# Antibody Fv swaps against phosphocarrier protein FPr

The target is phosphocarrier protein FPr from Planctomycetaceae.

Target sequence: MSPIAHMSGTALISRPVKLNLAQGLHIRACSRVVALVGGFDGQMRIRYGNRSADASSMFDLMQLAALPGADLVLEGQGDGAEAVLDALERFFSQTSESAE

Starting Fv, numbered sequentially along each chain: VH: EVQLVESGPALVKPTQTLTLTCSFSGFSLSTQMIVMSWIRQPPGKALEWLALIMSPGDDDYITYSSSLKTRLTISKDTSKSQVVLTMTNMDPVDTATYYCARIPTGGGRILSGLDLWGRGTLVTVSS VL: QPVLTQPPSASGTPGQRVTISCSGSSSIIGSSRISWYQQVPGTAPKLLIYGNNNRPSGVPDRFSGSKSATSASLAISGLQSEDEADYYCAALSGSDIVRWVFGGGTKLTVL

This is the structural model for those sequences.
């Protein structure tokens, strides 16, 4: 976790999204999220109500326990965050992980 | 000790299908989150990424190089600790050393680096 | 397709510091963690740097990485004859699909 200083110079981008995956944020969905953000040189979080997860952490994501239809907020910061947020938003809009 | 070993034919004729196997030891696709890639290198030329598979999962996440997507298929056999690459319609320009390599995971995270590579296997496509 | 560009060659003498650059579009360099690989002729690539500037165990501290908004660099201080090899930068991108992008490689000659 960041100490004191944080995040100067780059705006935090937030996007509300509905979790349409039929099985919710289960292990396969969490794995896909980690893969999509794994090389991203910035910060990506997913918020579900009062819970928040580091999107690069399988453990954090699974602890959200988000069910189908959950209202999530994606939060990204760093150069190129919009493209990663777009990819996550597309993924969560699908009903199946196997859709392209 | 953790190792990756590529295996497959050393010589393939044009139009044939190449099948390569990456065998692992020292870790398990069924219990660890692993991102595996196939990468090739024509003699004297640069590294070229071919395909990626992420495990564990029932429906693995698989991606392919855009230019080669129609010719590539990747699959896994967790009981044999293997990942298999199939490449159709081989051509002399596909002559290369083929590598499998992995990204390790720690604490449920992907580390952005291919820390383990096989020794590679040279595949020659006869003209 | 995103492209990472490296100079095709670099050179230095023993004891010197050499840098190898890796450039590309801001969407690939700025948004991606960069890794670096050393390849001695006839062998498989070996990871030198991951996450822009981290060394795996066993890599000497004379190898270092850095990244700016528009480029990444591998620096080798105290150059030694065994450092003569090919060097590649790479990025793992997730902006559309998860893919690796490799630079074209730099042949380092130790004079």
């Amino acid at each position: 976790m960041s100490p004191i200083a944080h995040m100067s110079g780059t705006a935090l981008i937030s996007r509300p999204v509905k979790l349409n995956l039929a099985q919710g944020l289960h292990i396969r969905a969490c794995s896909r999220v980690v893969a999509l953000v794994g090389g991203f040189d910035g910060q990506m979080r997913i918020r579900y109500g009062n819970r928040s997860a580091d999107a690069s952490s399988m453990f954090d994501l699974m602890q959200l326990a988000a069910l189908p239809g959950a209202d999530l907020v994606l939060e990204g910061q760093g150069d190129g965050a919009e493209a990663v947020l777009d990819a996550l938003e597309r993924f969560f809009s699908q009903t199946s992980e196997s859709a392209e | 000790e953790v190792q990756l070993v590529e295996s497959g034919p050393a010589l393939v004729k044009p139009t044939q299908t190449l099948t390569l196997t990456c065998s692992f030891s020292g870790f398990s696709l069924s219990t660890q989150m692993i991102v595996m890639s196939w990468i090739r290198q024509p003699p004297g030329k640069a590294l070229e990424w071919l395909a990626l598979i992420m495990s564990p999962g029932d429906d693995d996440y698989i991606t392919y190089s855009s230019s080669l997507k129609t010719r590539l298929t990747i699959s896994k056999d967790t009981s044999k600790s293997q990942v298999v690459l199939t490449m159709t319609n081989m051509d002399p320009v596909d002559t290369a050393t083929y590598y499998c390599a992995r990204i390790p995971t720690g604490g449920g995270r992907i580390l952005s680096g291919l820390d383990l590579w096989g020794r590679g296997t040279l595949v020659t496509v006869s003209s | 397709q995103p492209v990472l560009t490296q100079p095709p060659s670099a050179s230095g003498t023993p004891g010197q510091r050499v840098t190898i650059s890796c450039s590309g579009s801001s969407s690939i360099i700025g948004s991606s963690r960069i890794s670096w690989y050393q390849q001695v002729p006839g062998t498989a690539p070996k990871l030198l740097i991951y996450g822009n500037n981290n060394r795996p165990s066993g890599v000497p501290d004379r190898f270092s990485g850095s990244k700016s908004a528009t480029s990444a660099s591998l620096a080798i201080s105290g150059l030694q004859s065994e450092d003569e090899a090919d060097y590649y930068c790479a990025a793992l991108s997730g902006s559309d699909i998860v893919r690796w992008v490799f630079g074209g490689g730099t042949k380092l000659t130790v004079l």

Every structure and binding outcome here comes from computation rather than experiment.

## Trial 1

This trial combines heavy D58E + light S32M + L92G + V98I. Heavy Asp58 forms a salt bridge with target Arg28, light Ser32 and Leu92 graze target Gly39, and light Val98 rests on target Ala35 and Leu36.

The variant is predicted to bind about as tightly as the starting design, which remains the current lead. Light Met32 gains packing on target Gly39, but heavy Glu58 drops the bridge and light Ile98 keeps only target Ala35. The bridge appears dispensable.

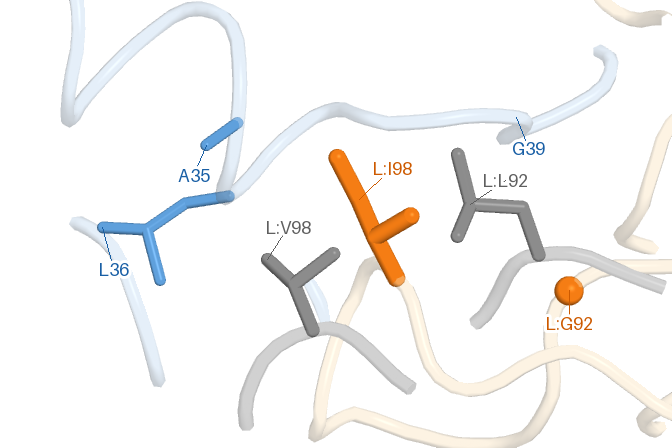
Light V98I + L92G near target Ala35, Leu36 and Gly39, with old side chains gray, new ones orange and target residues blue. Here and below, any dashes link polar atoms that lie close in one sampled model; the text counts only contacts that most of the models share.

## Trial 2

The swaps are heavy G107R + light R33S + L92F + S95G. Light Arg33 hydrogen-bonds to the target's Gly38–Phe40 loop backbone and lies against Phe40 and Asp41. Light Ser95 makes a backbone hydrogen bond with target Arg90; the other two hardly reach the target.

Predicted affinity stands far below the current lead's, and no reliable complex emerges. Serine may be too short to replace arginine along the loop, though the swaps cannot be separated.

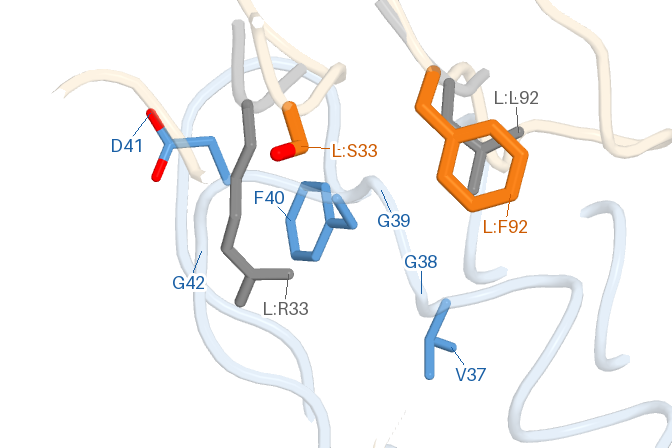
Light R33S + L92F overlaid beside target Val37–Gly42.

## Trial 3

In heavy M54K + light G30H + S32P, the outgoing methionine sits against target helix residues Ser31 and Ala35. The light residues skim target Asp41.

In predicted binding, this is a large step backward, leaving the placement uncertain. Burying lysine's charge may be costly, and proline could distort light CDR1.

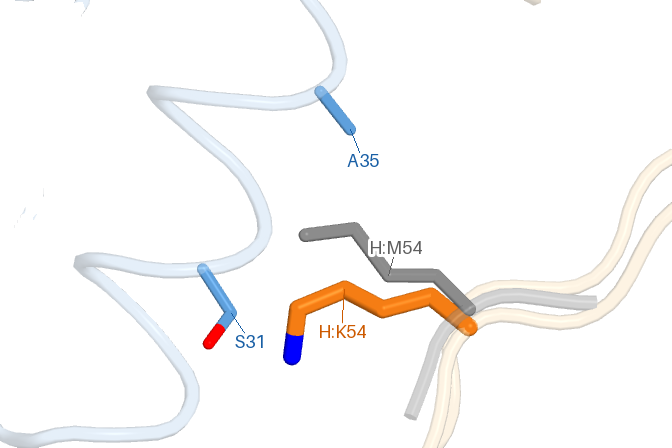
Heavy M54K overlaid beside target Ser31 and Ala35.

## Trial 4

Heavy Y61W + light R33A replaces the tyrosine covering target Arg32 and Ala35 and the arginine holding the target's Gly39 loop.

Modelled affinity declines sharply. The Fv docks differently, with heavy Trp61 on target Ser31 and Met58 and light Ala33 out of steady contact. A lost loop anchor, a bulkier ring or both may be responsible.

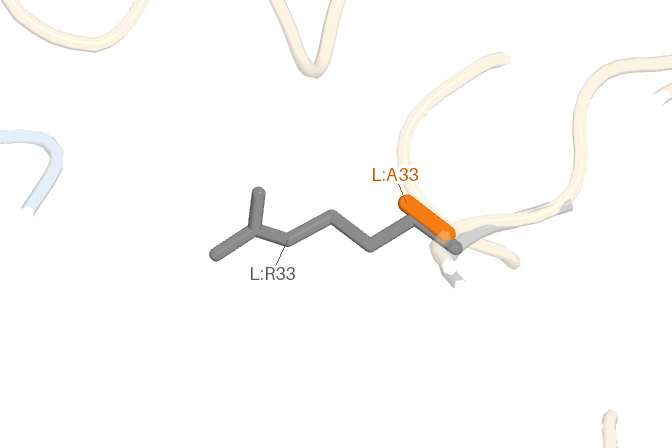
Light R33A in an overlay of the two designs.

## Trial 5

Heavy M33F + light S31H alters a methionine touching target Val34 and a serine that meets target Phe40 and Gly80 and bonds backbone to backbone with Asp41.

This binder is expected to hold the target about as tightly as the current lead. Heavy Phe33 moves to target Ser31 and Met58, while light His31 keeps the backbone bond and adds a hydrogen bond to target Asp79. The contacts seem to be an even trade.

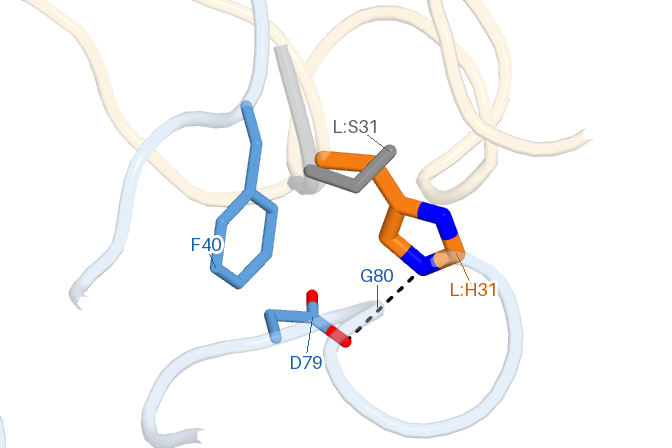
Light S31H near target Phe40, Asp79 and Gly80.

## Trial 6

Light S31K + R33V changes two residues that engage target Phe40 and Asp41.

Computed affinity falls well below the current lead's, without a dependable binding mode. Short, branched valine probably cannot follow the loop as arginine does, and lysine two positions earlier does not rescue it.

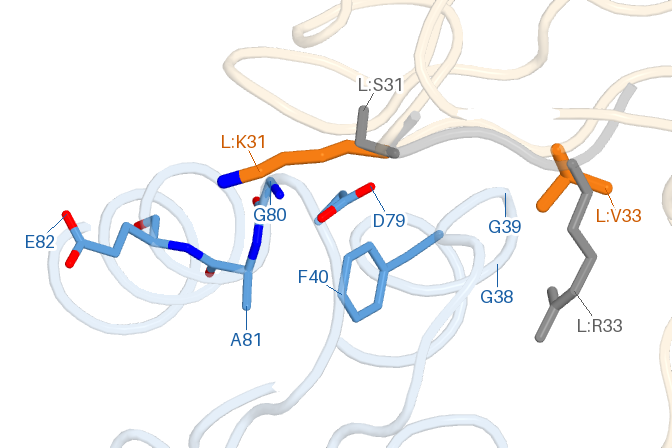
Light R33V + S31K overlaid beside target Gly38–Phe40 and Asp79–Glu82.

## Trial 7

Heavy G108N + light S95I replaces a glycine whose backbone bonds to that of target Met58 and the serine reaching target Arg90.

For predicted binding, the pair is a step backward. Heavy Asn108 merely leans on target Met58, light Ile95 meets target Ala83 instead of Arg90, and light Val98 leaves target Leu36. Glycine may permit the backbone geometry that the Met58 bond needs.

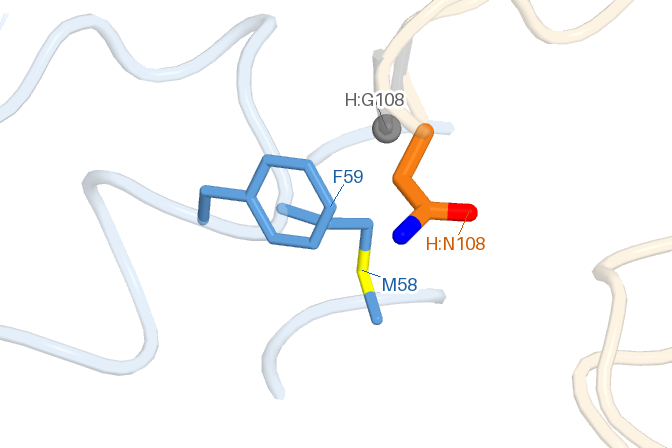
Heavy G108N near target Met58 and Phe59.

## Trial 8

Heavy G108F + light G30D + R33Q + V98Y changes the residues holding target Met58, the Gly39 loop and Ala35/Leu36, plus light Gly30, which brushes target Asp41 and Asp79.

Predicted affinity drops steeply, and the docking is unresolved. Removing a positive charge and adding a negative one probably suits this acidic patch poorly; the new rings may also crowd the interface.

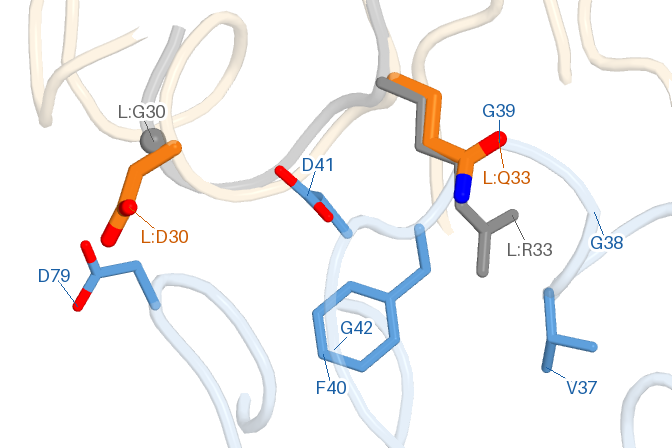
Light R33Q + G30D overlaid beside target Val37–Gly42 and Asp79.

## Trial 9

Heavy M33L + light S31A revisits the methionine on target Val34 and the serine beside target Phe40, Asp41 and Gly80.

This binder is predicted to bind more tightly and becomes the current lead. Heavy Leu33 covers target Ser31 as well as Val34, perhaps fitting the helix better. Light Ala31 keeps only the backbone bond to target Asp41, suggesting that serine's hydroxyl is unnecessary. Light Ser95 loses its bond to target Arg90.

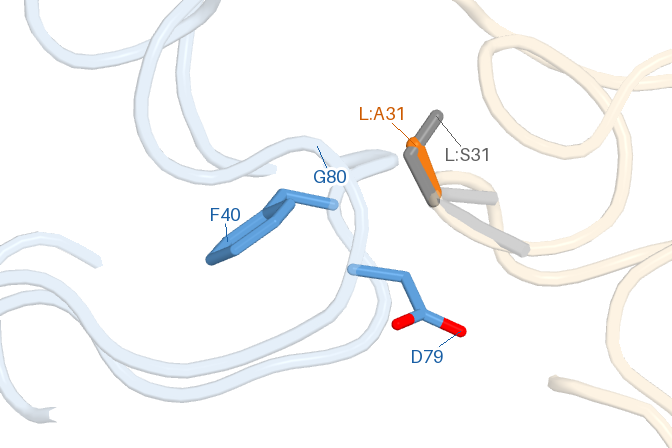
Light S31A near target Phe40, Asp79 and Gly80.

## Trial 10

The swaps are heavy D58G + I110L + light R33K + S95L. Heavy Ile110 covers target Val34 and Ala35, and light Arg33 holds the loop. Heavy Asp58 and light Ser95 now make only glancing contact.

Predicted affinity stands level with the current lead, which is kept. Heavy Leu110 retains only target Val34, and light Leu95 restores the bond to target Arg90. Light Lys33 keeps the target Gly39 bond and Phe40/Asp41 packing, so another long, basic residue can apparently serve.

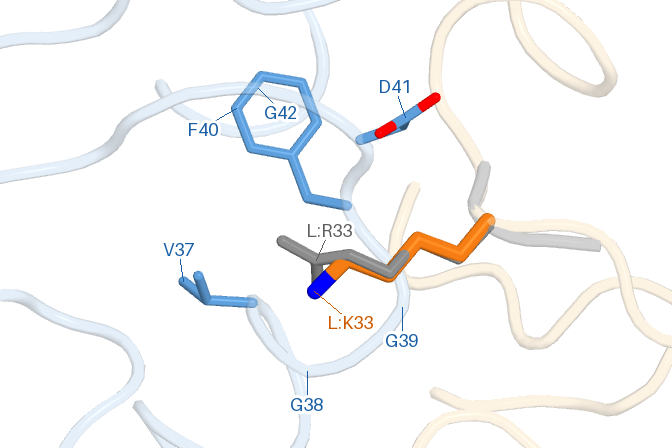
Light R33K near target Val37–Gly42.

## Trial 11

Heavy P56T + light S32N + R33K changes a proline grazing target Arg28 and Ser31, a serine grazing target Gly39 and Asp41, and the loop-binding arginine.

In modelled binding, this is a major loss, with no trustworthy placement. The contacts offer no explanation, since lysine was tolerated before and the other positions were peripheral.

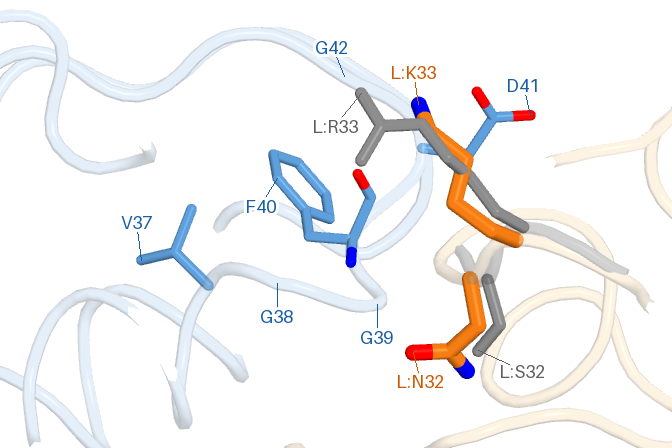
Light R33K + S32N overlaid beside target Val37–Gly42.

## Trial 12

Light S32N + R33K + N53S repeats the two swaps at the target loop and changes an asparagine lacking steady target contact.

Predicted affinity improves, making this the current lead. Light Lys33 bonds to the backbones of target Gly39 and Phe40, and light Lys67 gains packing on target Asp41. Light Asn32 only skims the loop and light Ser53 stays clear, so any benefit from them is probably indirect.

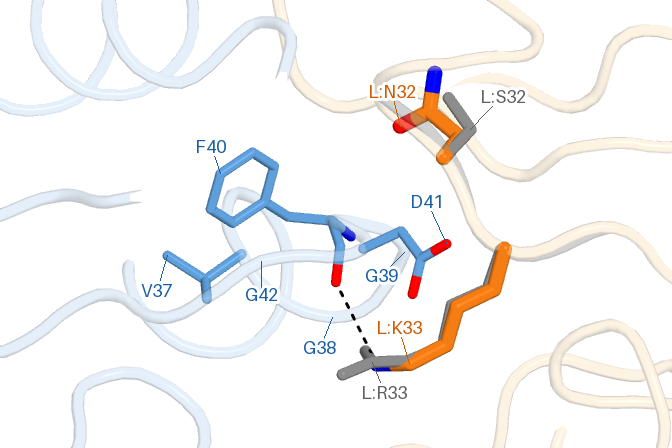
Light R33K + S32N near target Val37–Gly42.

## Trial 13

This trial tests heavy L33P + M54N + D58G + light A31S. Heavy Leu33 and Met54 cover target Ser31, Val34 and Ala35 between them, heavy Asp58 brushes target Arg28, and light Ala31 bonds to target Asp41.

This binder is expected to bind much less tightly and has no settled orientation. Heavy Gly58 and light Ser31 were tolerated earlier, so suspicion falls on proline and asparagine disrupting packing against the helix.

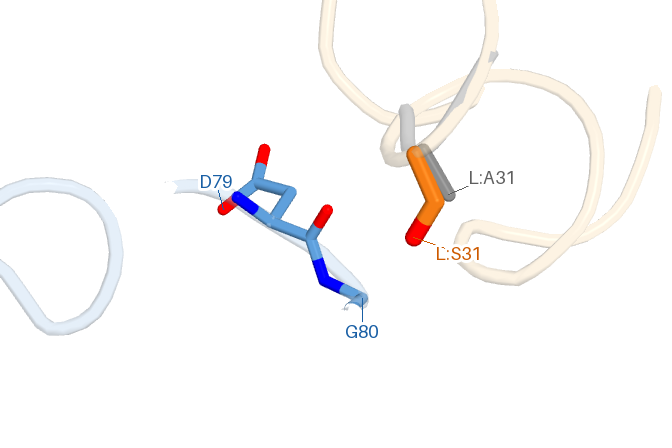
Light A31S overlaid beside target Asp79 and Gly80.

## Trial 14

Heavy G108R + light A31L + K33R + N52D alters the glycine bonded to target Met58 and three residues contacting target Asp41.

Computed affinity stands far below the current lead's. The Fv relocates, putting light Arg33 by target Gln63 and near the like-charged target Arg51. Light Asp52 may be repelled by target Asp41, and heavy Arg108 may disturb the glycine's backbone geometry.

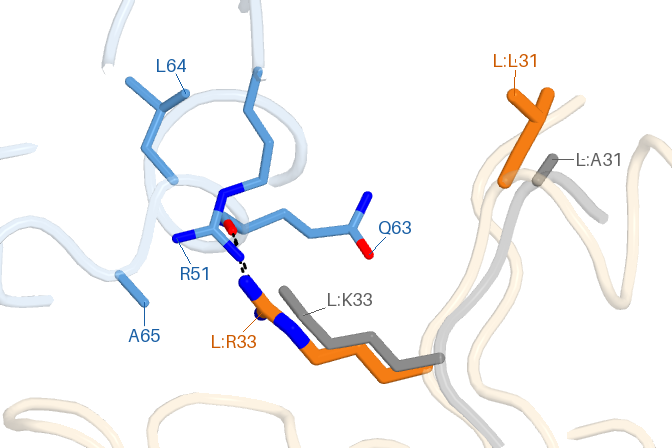
Light K33R + A31L in an overlay with target Arg51 and Gln63–Ala65.

## Trial 15

In heavy R109S + light A31P + V98I, the outgoing arginine salt-bridges target Asp54, hydrogen-bonds to Ser56 and lies on Ser57. The alanine bonds to target Asp41, and the valine covers target Ala35 and Leu36.

Predicted binding takes a large step backward. The Fv shifts, heavy Ser109 disengages, and light Pro31 loses the backbone bond. Serine's lack of charge and proline's lack of an amide hydrogen are both plausible causes.

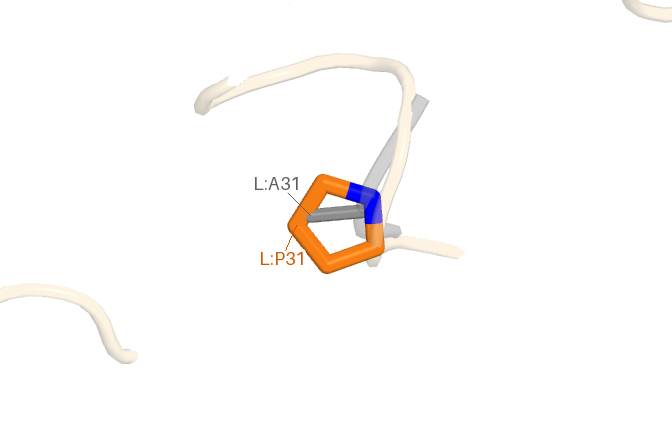
Light A31P in an overlay of the two designs.

## Trial 16

The swaps are heavy P56T + D58S + light S95V + V98L. The old heavy residues graze target Ile27, Arg28 and Ser31. Light Ser95 skims target Ala83, Ala87 and Arg90, and light Val98 covers target Ala35 and Leu36.

Modelled affinity improves, and the variant becomes the current lead. Heavy Thr56 settles on target Ile27 and Met58. Light Val95 meets target Ala83 and Val84 and bonds to Leu36's backbone, while light Leu98 keeps Ala35 and heavy Ser58 disengages. Elsewhere, heavy Gln32 reaches target Phe59 and light Leu92 bonds to target Gly39. Broader nonpolar packing probably helps, although trial 11 suggests that heavy P56T depends on context.

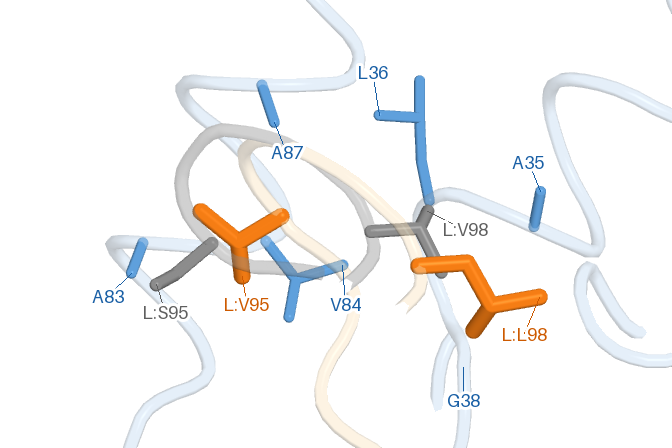
Light S95V + V98L near target Ala35, Leu36, Ala83 and Val84.

## What the predictions favor

The best design carries the swaps of trials 9, 12 and 16, and is predicted to bind far better than the start, with a confidently modelled interface.

Final Fv: VH: EVQLVESGPALVKPTQTLTLTCSFSGFSLSTQLIVMSWIRQPPGKALEWLALIMSTGSDDYITYSSSLKTRLTISKDTSKSQVVLTMTNMDPVDTATYYCARIPTGGGRILSGLDLWGRGTLVTVSS VL: QPVLTQPPSASGTPGQRVTISCSGSSSIIGANKISWYQQVPGTAPKLLIYGNSNRPSGVPDRFSGSKSATSASLAISGLQSEDEADYYCAALSGVDILRWVFGGGTKLTVL

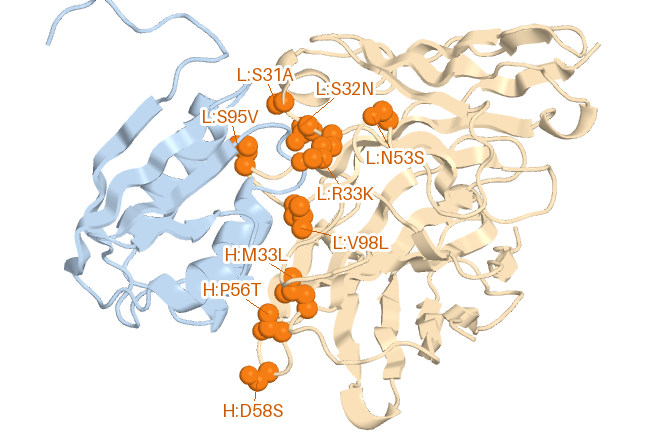
The final complex, with target pale blue, binder pale orange and changed side chains as orange spheres.

At the target's Gly39–Asp41 loop, the predictions favor a long, basic residue at light 33, an available backbone amide at light 31, and light Asn52 and Lys67 beside target Asp41. Along the target helix from Ile27 to Leu36, they favor uncharged packing from heavy Met54, Tyr61 and Ile110 and aliphatic light 95 and 98, with heavy Asp59 pairing with target Arg28. Heavy Gly108 and Arg109 hold the target's Asp54–Met58 stretch.

Most of these roles are inferred from combined swaps. On that evidence, avoid short or neutral residues at light 33, proline in light CDR1, acids near target Asp41, polar replacements for heavy Met54, any side chain at heavy 108, and loss of heavy Arg109.